# Antibody side chains at an arginine-rich site on McjB

How can an antibody engage a surface that mixes charge, oily side chains and loop backbone? The target, a microcin J25-processing protein McjB C-terminal domain-containing protein from Sphingomonas, poses this problem with helices bearing arginines and phenylalanines beside a loop near its N-terminus.

Target sequence: MSPKTAPRLEDFALFAEACAALTLASLAVRFWPFRWIVASTRIGAGRQTALDPAPIALAVRRASRRLPWRIVCFQEGLATHWMLRGRGGAAQLHYGVRSDADRLSAHVWVSLWGQPVIGEEQADPHRCVATFPTPPLDA

Starting antibody Fv, heavy and light variable domains: VH: QVQLVQSGAEVKKPGASVKVSCKASGYTFTSFLMHWVRQAPGQGLEWMGYIYPLLGYTKYNEKFKGKATMTSDTSASTAYMELSSLRSDDTAVYYCARTVIWEDALDYWGQGTTVTVSS VL: DIVMTQSPSTLSASVGDRVTITCKASQSIYNELAWYQQKPGKAPKLLISDATSLESGVPSRFSGSGSGTEFTLTISSLQPDDFATYFCQQEEGRPLTFGQGTKLEIK

This is the structural model for those sequences.
């Protein structure tokens, strides 16, 4: 008894996966050393060339609105990144900072092949200070 | 057959409270969100919040925090919304409506409960 | 809050007409928009979710389109049962918000 006419098993599956990824991201942010979080951004071979990130970003935003604990941009970004990487997408997680009056604020956003996926709306006023996985250097 | 049946119309004086019920049938009550939406006379629709009966988790529109209290009784497949400290501008039709937990489109609605607050 | 603005507020049309109702969001809501039909004294009925997805049991003459900030509901050949008030609702932000409604009247 789906509320929509199309088969929606994919929508349910993406929502459930996003809930799991956000739960893991929330645990990772609280309990993992940063080096483990950085290592986790390298999962997957990144060889997929045809991946639509929009349904994944939507599922993460929907799950964030439903989970009973506070979800911030870092968990949203990390969960989205993991879901894209698990599908072979060469996603990048960006971390930026902004000085606003006497406060420092941070923001996380995700891109896939240079295109915005999640978190881009607030990225502009932040200076990007790190990208994960770290791009290889020429040397 | 999904059906949401609400309690009957209420007439209250200012300062009173009212508790509206919404009995669900035809689906697994704890697997869906139950929303509450009001429609004041001659006005549009306002979202008040929801309850997730499986967990007892509630999310309120900030406008209605302190005014509305949403609860449920899973054994009776019934959602409740209590309005406290009623004022004349609380006069409206109050609807319950459900949605799947991963979406916010309200696929089935109760018939509405008219609450009239007059001195 | 995300403000949803419908136009026109009132639309007069005849049976068989093609009608279009527009809904604008104050910020991007991607494709997170629902359309409802409400007849006097009745609860709203969901017609379309996710901007374009037709609900089960809704006639195919109803269609939705748009993304971002502008959305349309189209009735391709108006039937007598279609005279009602139509609301849009954004599904992206909290609180959920509705357009002010478009009353579709018989000419």
């Amino acid at each position: 008894m789906s509320p929509k006419t199309a088969p929606r098993l994919e929508d349910f599956a993406l929502f459930a996966e996003a809930c799991a990824a956000l739960t893991l991201a929330s645990l990772a942010v609280r309990f993992w050393p940063f080096r483990w979080i950085v290592a986790s951004t390298r999962i997957g071979a990144g060889r997929q060339t045809a991946l639509d990130p929009a349904p994944i970003a939507l599922a993460v935003r929907r799950a964030s609105r439903r989970l009973p604990w506070r979800i911030v941009c870092f968990q949203e970004g990390l969960a989205t990144h993991w879901m894209l990487r698990g599908r072979g997408g060469a996603a990048q997680l960006h971390y930026g900072v902004r000085s606003d009056a006497d406060r420092l604020s941070a923001h996380v956003w995700v891109s896939l092949w240079g295109q915005p996926v999640i978190g881009e709306e607030q990225a502009d006023p932040h200076r990007c200070v790190a990208t994960f996985p770290t791009p290889p250097l020429d040397a | 057959q999904v059906q949401l049946v609400q309690s009957g119309a209420e007439v209250k004086k200012p300062g009173a409270s009212v508790k509206v019920s919404c009995k669900a049938s035809g689906y697994t009550f704890t697997s869906f969100l139950m929303h509450w939406v009001r429609q004041a006379p001659g006005q549009g629709l306002e979202w008040m919040g929801y309850i997730y009966p499986l967990l007892g988790y509630t999310k309120y529109n900030e406008k209605f925090k302190g005014k509305a209290t949403m609860t449920s009784d899973t054994s009776a497949s019934t959602a409740y919304m209590e309005l406290s400290s009623l004022r004349s501008d609380d006069t409206a039709v109050y609807y319950c409506a459900r949605t799947v937990i991963w979406e916010d489109a309200l696929d089935y609605w109760g018939q509405g409960t008219t609450v009239t607050v007059s001195s | 809050d995300i403000v949803m603005t419908q136009s026109p507020s009132t639309l007069s049309a005849s049976v068989g007409d093609r009608v279009t109702i527009t809904c604008k969001a104050s910020q991007s809501i991607y494709n997170e928009l629902a359309w409802y039909q409400q007849k006097p004294g009745k609860a709203p009925k969901l017609l379309i979710s996710d901007a374009t997805s037709l609900e089960s049991g809704v006639p195919s003459r109803f269609s939705g389109s748009g993304s971002g900030t502008e959305f349309t509901l189209t009735i391709s050949s108006l039937q007598p049962d279609d005279f009602a008030t139509y609301f849009c609702q954004q599904e992206e932000g909290r609180p959920l918000t509705f357009g002010q409604g478009t009353k579709l009247e018989i000419k």

Residues are numbered sequentially along each chain, not by an antibody scheme. Nothing here is measured: all structures and effects on binding are a model's predictions. Each trial alters the parent sequence, meaning the best design so far.

## Trial 1: heavy W102Y

Q: The starting design has no reliable pose, so the contacts of heavy W102 in CDR-H3 are unknown. What does tyrosine do here?

A: The change is predicted to boost binding and enters the parent sequence. Heavy Y102 nestles against target P7, D11, F12 and F15, while its backbone hydrogen-bonds to target R62. The smaller ring probably fits this largely nonpolar patch more easily than tryptophan.

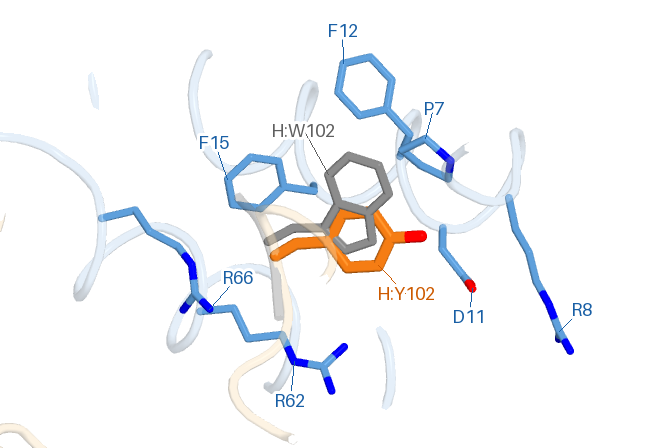
Heavy W102Y, with the old side chain gray, the new one orange, and target residues including P7, D11, F12 and F15 blue. Only one of the repeated predictions is pictured each time, with dashes for its possible hydrogen bonds; the text follows the consensus of the predictions, so the two can differ.

## Trial 2: heavy I101A

Q: Heavy I101 in CDR-H3 rests on target F12 and F15, and its backbone hydrogen-bonds to target R66. What happens with alanine?

A: Predicted binding diminishes sharply, and I101 stays. The model no longer settles on a pose. A methyl group is probably too short to cover the phenylalanines.

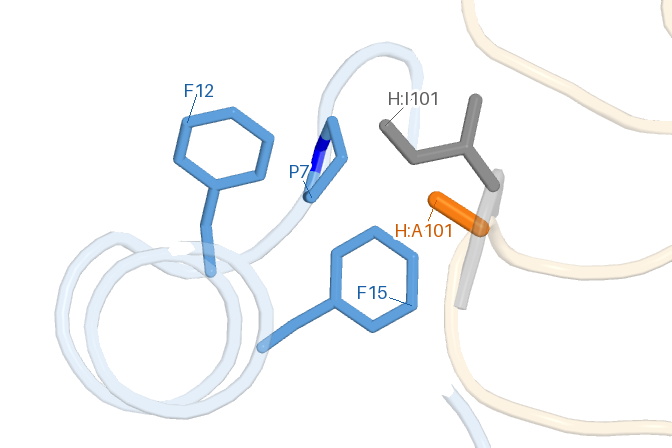
Heavy I101A with target P7, F12 and F15.

## Trial 3: heavy F32L

Q: Heavy F32 in CDR-H1 lies along target K4, T5 and A6. How does leucine compare?

A: Leucine is predicted to diminish binding greatly, so F32 remains. No dependable pose emerges. Both residues are hydrophobic, which suggests that the broad, flat ring matters against this loop.

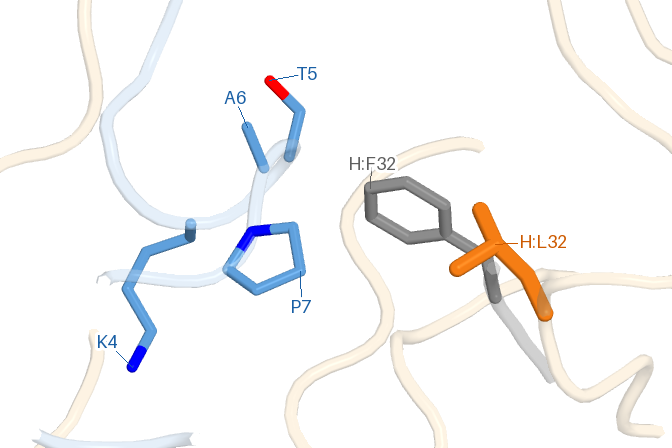
Heavy F32L with target K4, T5, A6 and P7.

## Trial 4: light G93Q

Q: Light G93 in CDR-L3 has no consistent contact with the target. What does glutamine do?

A: Predicted binding is essentially unchanged, and the parent sequence keeps glycine. Light Q93 only grazes target R65. Heavy Y57 gains contact with target P68, and light R94 hydrogen-bonds to the backbone of target R65, without a clear net benefit.

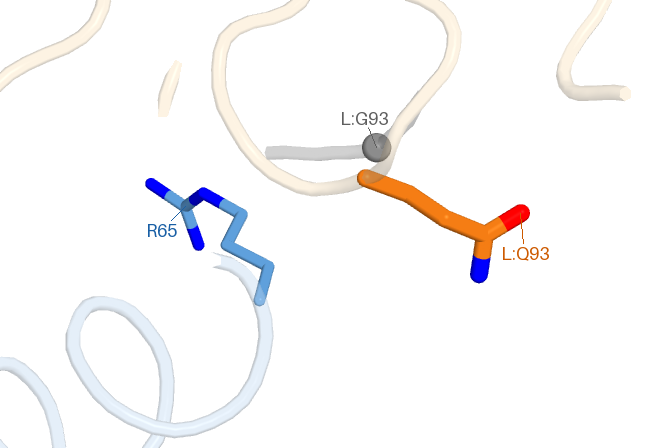
Light G93Q with target R65.

## Trial 5: light E32Y

Q: Light E32 in CDR-L1 touches target L58 and forms a salt bridge with target R62. What follows from a change to tyrosine?

A: Binding is expected to diminish steeply, and E32 is retained. The pose becomes uncertain. Neutral tyrosine cannot replace the salt bridge, and its bulk may crowd the helix.

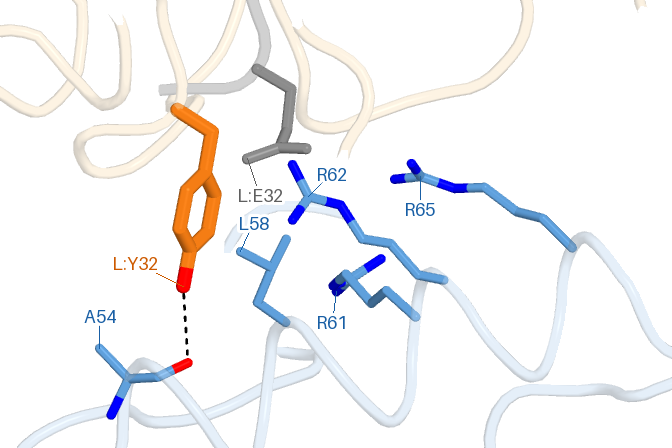
Light E32Y with target L58, R61, R62 and R65.

## Trial 6: heavy Y102L

Q: Heavy Y102 contacts target P7, D11, F12 and F15, with a backbone hydrogen bond to target R62. How does leucine fare?

A: Predicted binding holds about level, so Y102 stays. In a shifted pose, heavy L102 keeps those partners, leans on target R62 and adds a backbone hydrogen bond to target R66. Light S28 and S49 reach target E121 and K4, respectively, but heavy I101 leaves the phenylalanines and light E32 leaves target L58. Gains and losses may cancel, and an aromatic ring seems optional here.

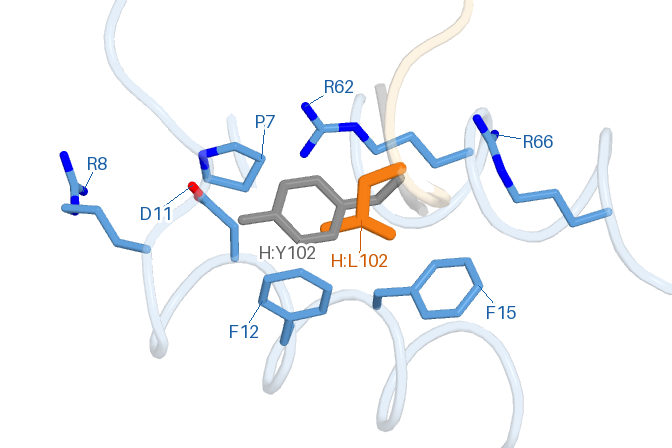
Heavy Y102L with target P7, D11, F12, F15, R62 and R66.

## Trial 7: light R94D

Q: Light R94 in CDR-L3 lies against target R65, near the positive charges of both R65 and R66. What does aspartate do?

A: It is predicted to boost binding greatly and joins the parent sequence. Light D94 makes no persistent contact itself, but heavy L33 now meets target R66, heavy Y57 meets target P68, and heavy K59 hydrogen-bonds to the backbone of target R65. Relief of charge repulsion probably lets the surfaces settle together.

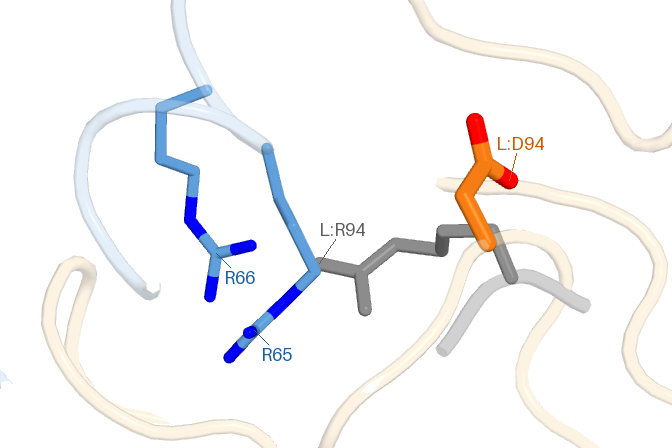
Light R94D with target R65 and R66.

## Trial 8: heavy F32R

Q: In this parent sequence, heavy F32 sits against target T5 and A6. What if it becomes arginine?

A: Modelled binding diminishes severely, and the change is dropped. The antibody cannot be placed reliably. Arginine lacks the aromatic ring, and its charge may also be unwelcome near target K4.

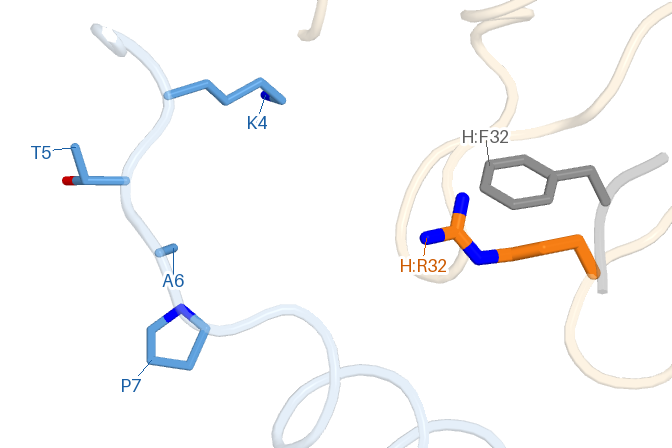
Heavy F32R with target K4, T5, A6 and P7.

## Trial 9: heavy Y27N

Q: Heavy Y27 in CDR-H1 presses on target T5. What is the effect of asparagine?

A: The change is predicted to diminish binding strongly, so Y27 remains. Heavy N27 has no stable contact, and the pose moves. Heavy T28 loses its hydrogen bonds to target T5, and heavy S31 leaves target P7. Heavy D104 gains a salt bridge to target R62, but heavy E103 approaches the likewise negative target D11. The tyrosine may hold CDR-H1 in register with the target's loop.

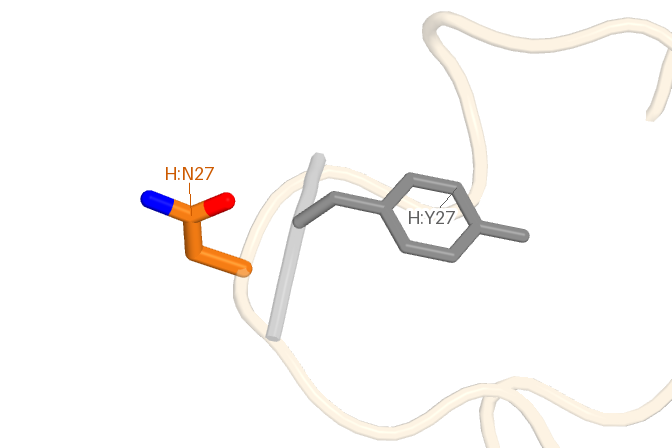
Heavy Y27N, with the old binder laid onto the new pose and no target residue near enough to draw.

## Trial 10: heavy F32T

Q: How does small, polar threonine compare with heavy F32, which contacts target T5 and A6?

A: Predicted binding is greatly diminished, and F32 is kept. Heavy T32 finds no steady partner, and the pose shifts, separating heavy Y27 and T28 from target T5. New contacts, including heavy Y50 with the backbone of target R65 and heavy E103 with target P7, do not compensate. Together with leucine and arginine, this result points to a need for the ring.

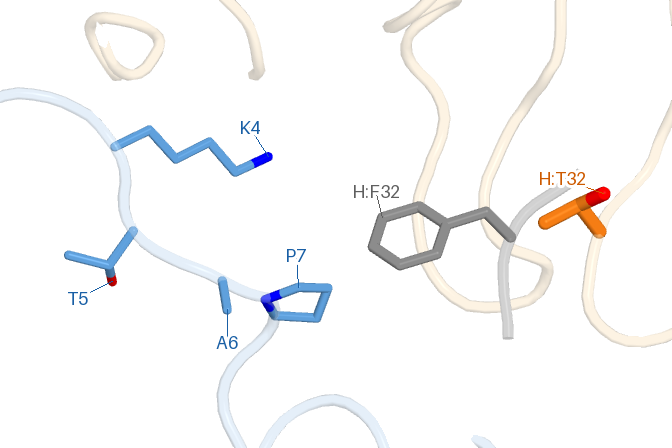
Heavy F32T with target K4, T5, A6 and P7.

## Trial 11: heavy V100I

Q: Heavy V100 in CDR-H3 touches target P7. What does isoleucine's extra carbon do?

A: It is predicted to diminish binding sharply, so valine stays. Heavy I100 still touches target P7, but heavy F32 loses target T5 and A6. The added bulk may disturb that neighboring fit.

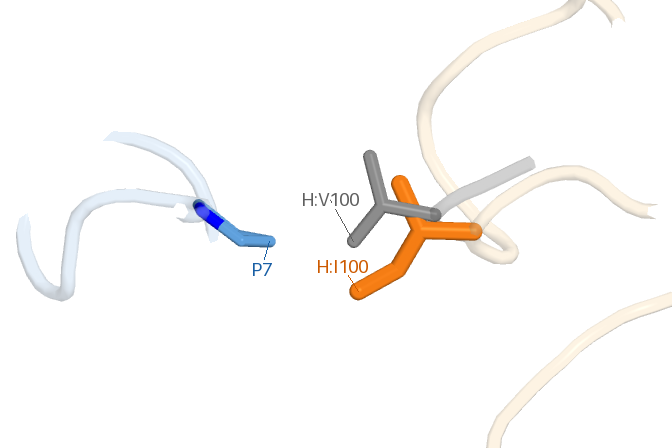
Heavy V100I with target P7.

## Trial 12: light Y30K

Q: Light Y30 in CDR-L1 lies against target R61. What happens with lysine?

A: Computed binding diminishes greatly, and Y30 remains. Light K30 forms a salt bridge with target E121 but also sits against the positive target R61. Heavy I101 gains target R66 and loses target F12, while light E32 loses target L58. Repulsion and the missing ring plausibly outweigh the new ion pair.

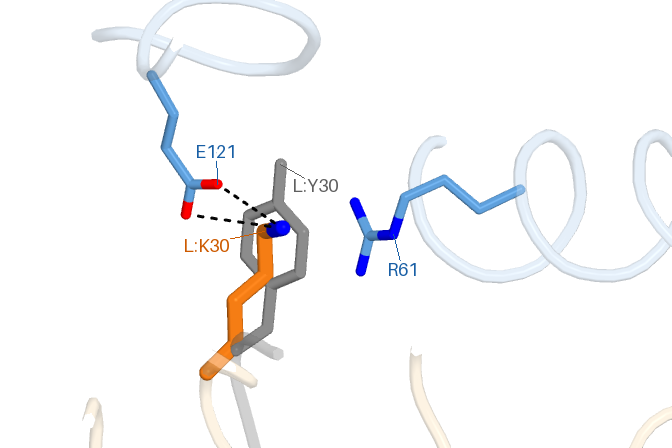
Light Y30K with target R61 and E121.

## Trial 13: light G93Q

Q: With light D94 beside it, light G93 now brushes target R65. What does glutamine do in this setting?

A: Here it is predicted to boost binding and is carried forward. Light Q93 itself only skims target R65, whose salt bridge passes from light E92 to light D94. Glutamine is less flexible than glycine and may help orient the aspartate, which was absent when the same change proved neutral in trial 4.

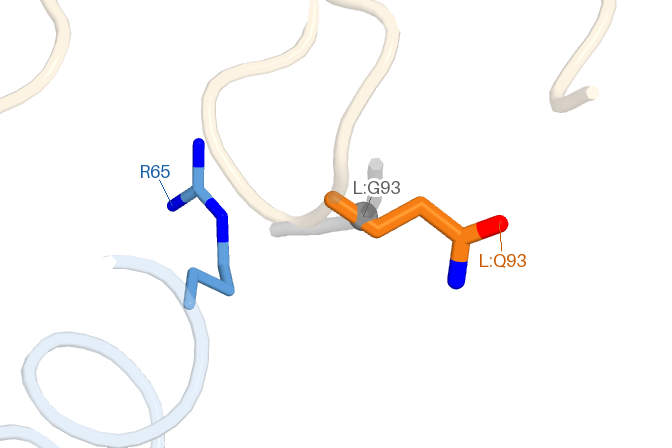
Light G93Q with target R65.

## Trial 14: light Q93W

Q: Light Q93 makes only glancing contact with target R65. How does tryptophan compare?

A: Binding is predicted to diminish, so Q93 stays. Light W93 scarcely reaches target R65 either, while heavy F32 gains contact with target K4 and heavy E103 forms a salt bridge to it. These contacts do not explain the decline.

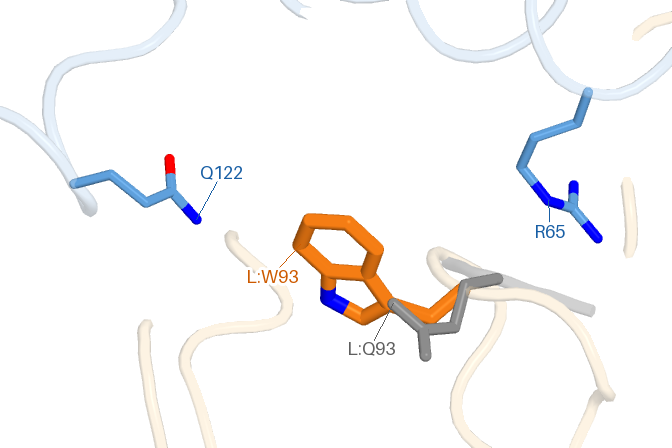
Light Q93W with target R65 and Q122.

## Trial 15: light Y30D

Q: Light Y30 rests on target R61 and now hydrogen-bonds to target E121. What does aspartate do?

A: The change is predicted to diminish binding steeply and is not kept. Light D30 forms a salt bridge with target R61 but gives up the packing and the hydrogen bond. Since either charge fares poorly here, tyrosine's broad contact probably matters more than an ion pair.

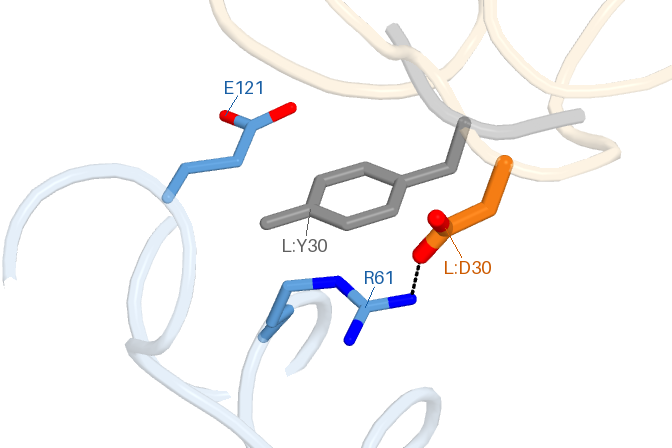
Light Y30D with target R61 and E121.

## Heavy W102Y with light G93Q and R94D

The best design of the series combines these three changes and is predicted to bind far better than the start, with a confidently modelled interface.

Final sequence: VH: QVQLVQSGAEVKKPGASVKVSCKASGYTFTSFLMHWVRQAPGQGLEWMGYIYPLLGYTKYNEKFKGKATMTSDTSASTAYMELSSLRSDDTAVYYCARTVIYEDALDYWGQGTTVTVSS VL: DIVMTQSPSTLSASVGDRVTITCKASQSIYNELAWYQQKPGKAPKLLISDATSLESGVPSRFSGSGSGTEFTLTISSLQPDDFATYFCQQEEQDPLTFGQGTKLEIK

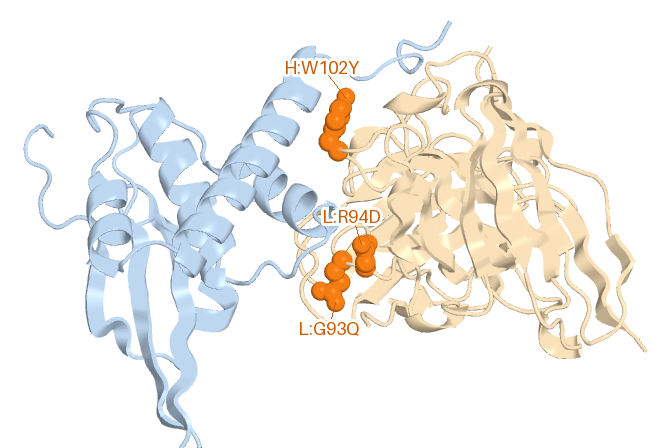
The whole final complex, with the target pale blue, the binder pale orange, and side chains that differ from the start as orange spheres.

## What this target wants from a binder

Along the target's K4 to P7 loop, the predictions favor aromatic rings at heavy 27 and 32 and a compact valine at heavy 100. Heavy T28 and R98 add hydrogen bonds to the loop's backbone. Against target F12 and F15, the predictions favor isoleucine at heavy 101 and tyrosine at heavy 102, where leucine does about as well.

Around the target's arginines, the favored surface is acidic. Light E92 pairs with target R61, light E32 and D50 with target R62, light D94 with target R65, and heavy D104 with target R65 and R66. Glutamine at light 93 helps once D94 is present. Light 30 is the exception, favoring a tyrosine that spans target R61 and E121.

The predictions argue against arginine at light 94, tryptophan at heavy 102 or light 93, extra bulk at heavy 100, trimming heavy 101, and removing the acid at light 32. They also disfavor giving up the rings at heavy 27, heavy 32 or light 30, even when a new salt bridge comes in exchange.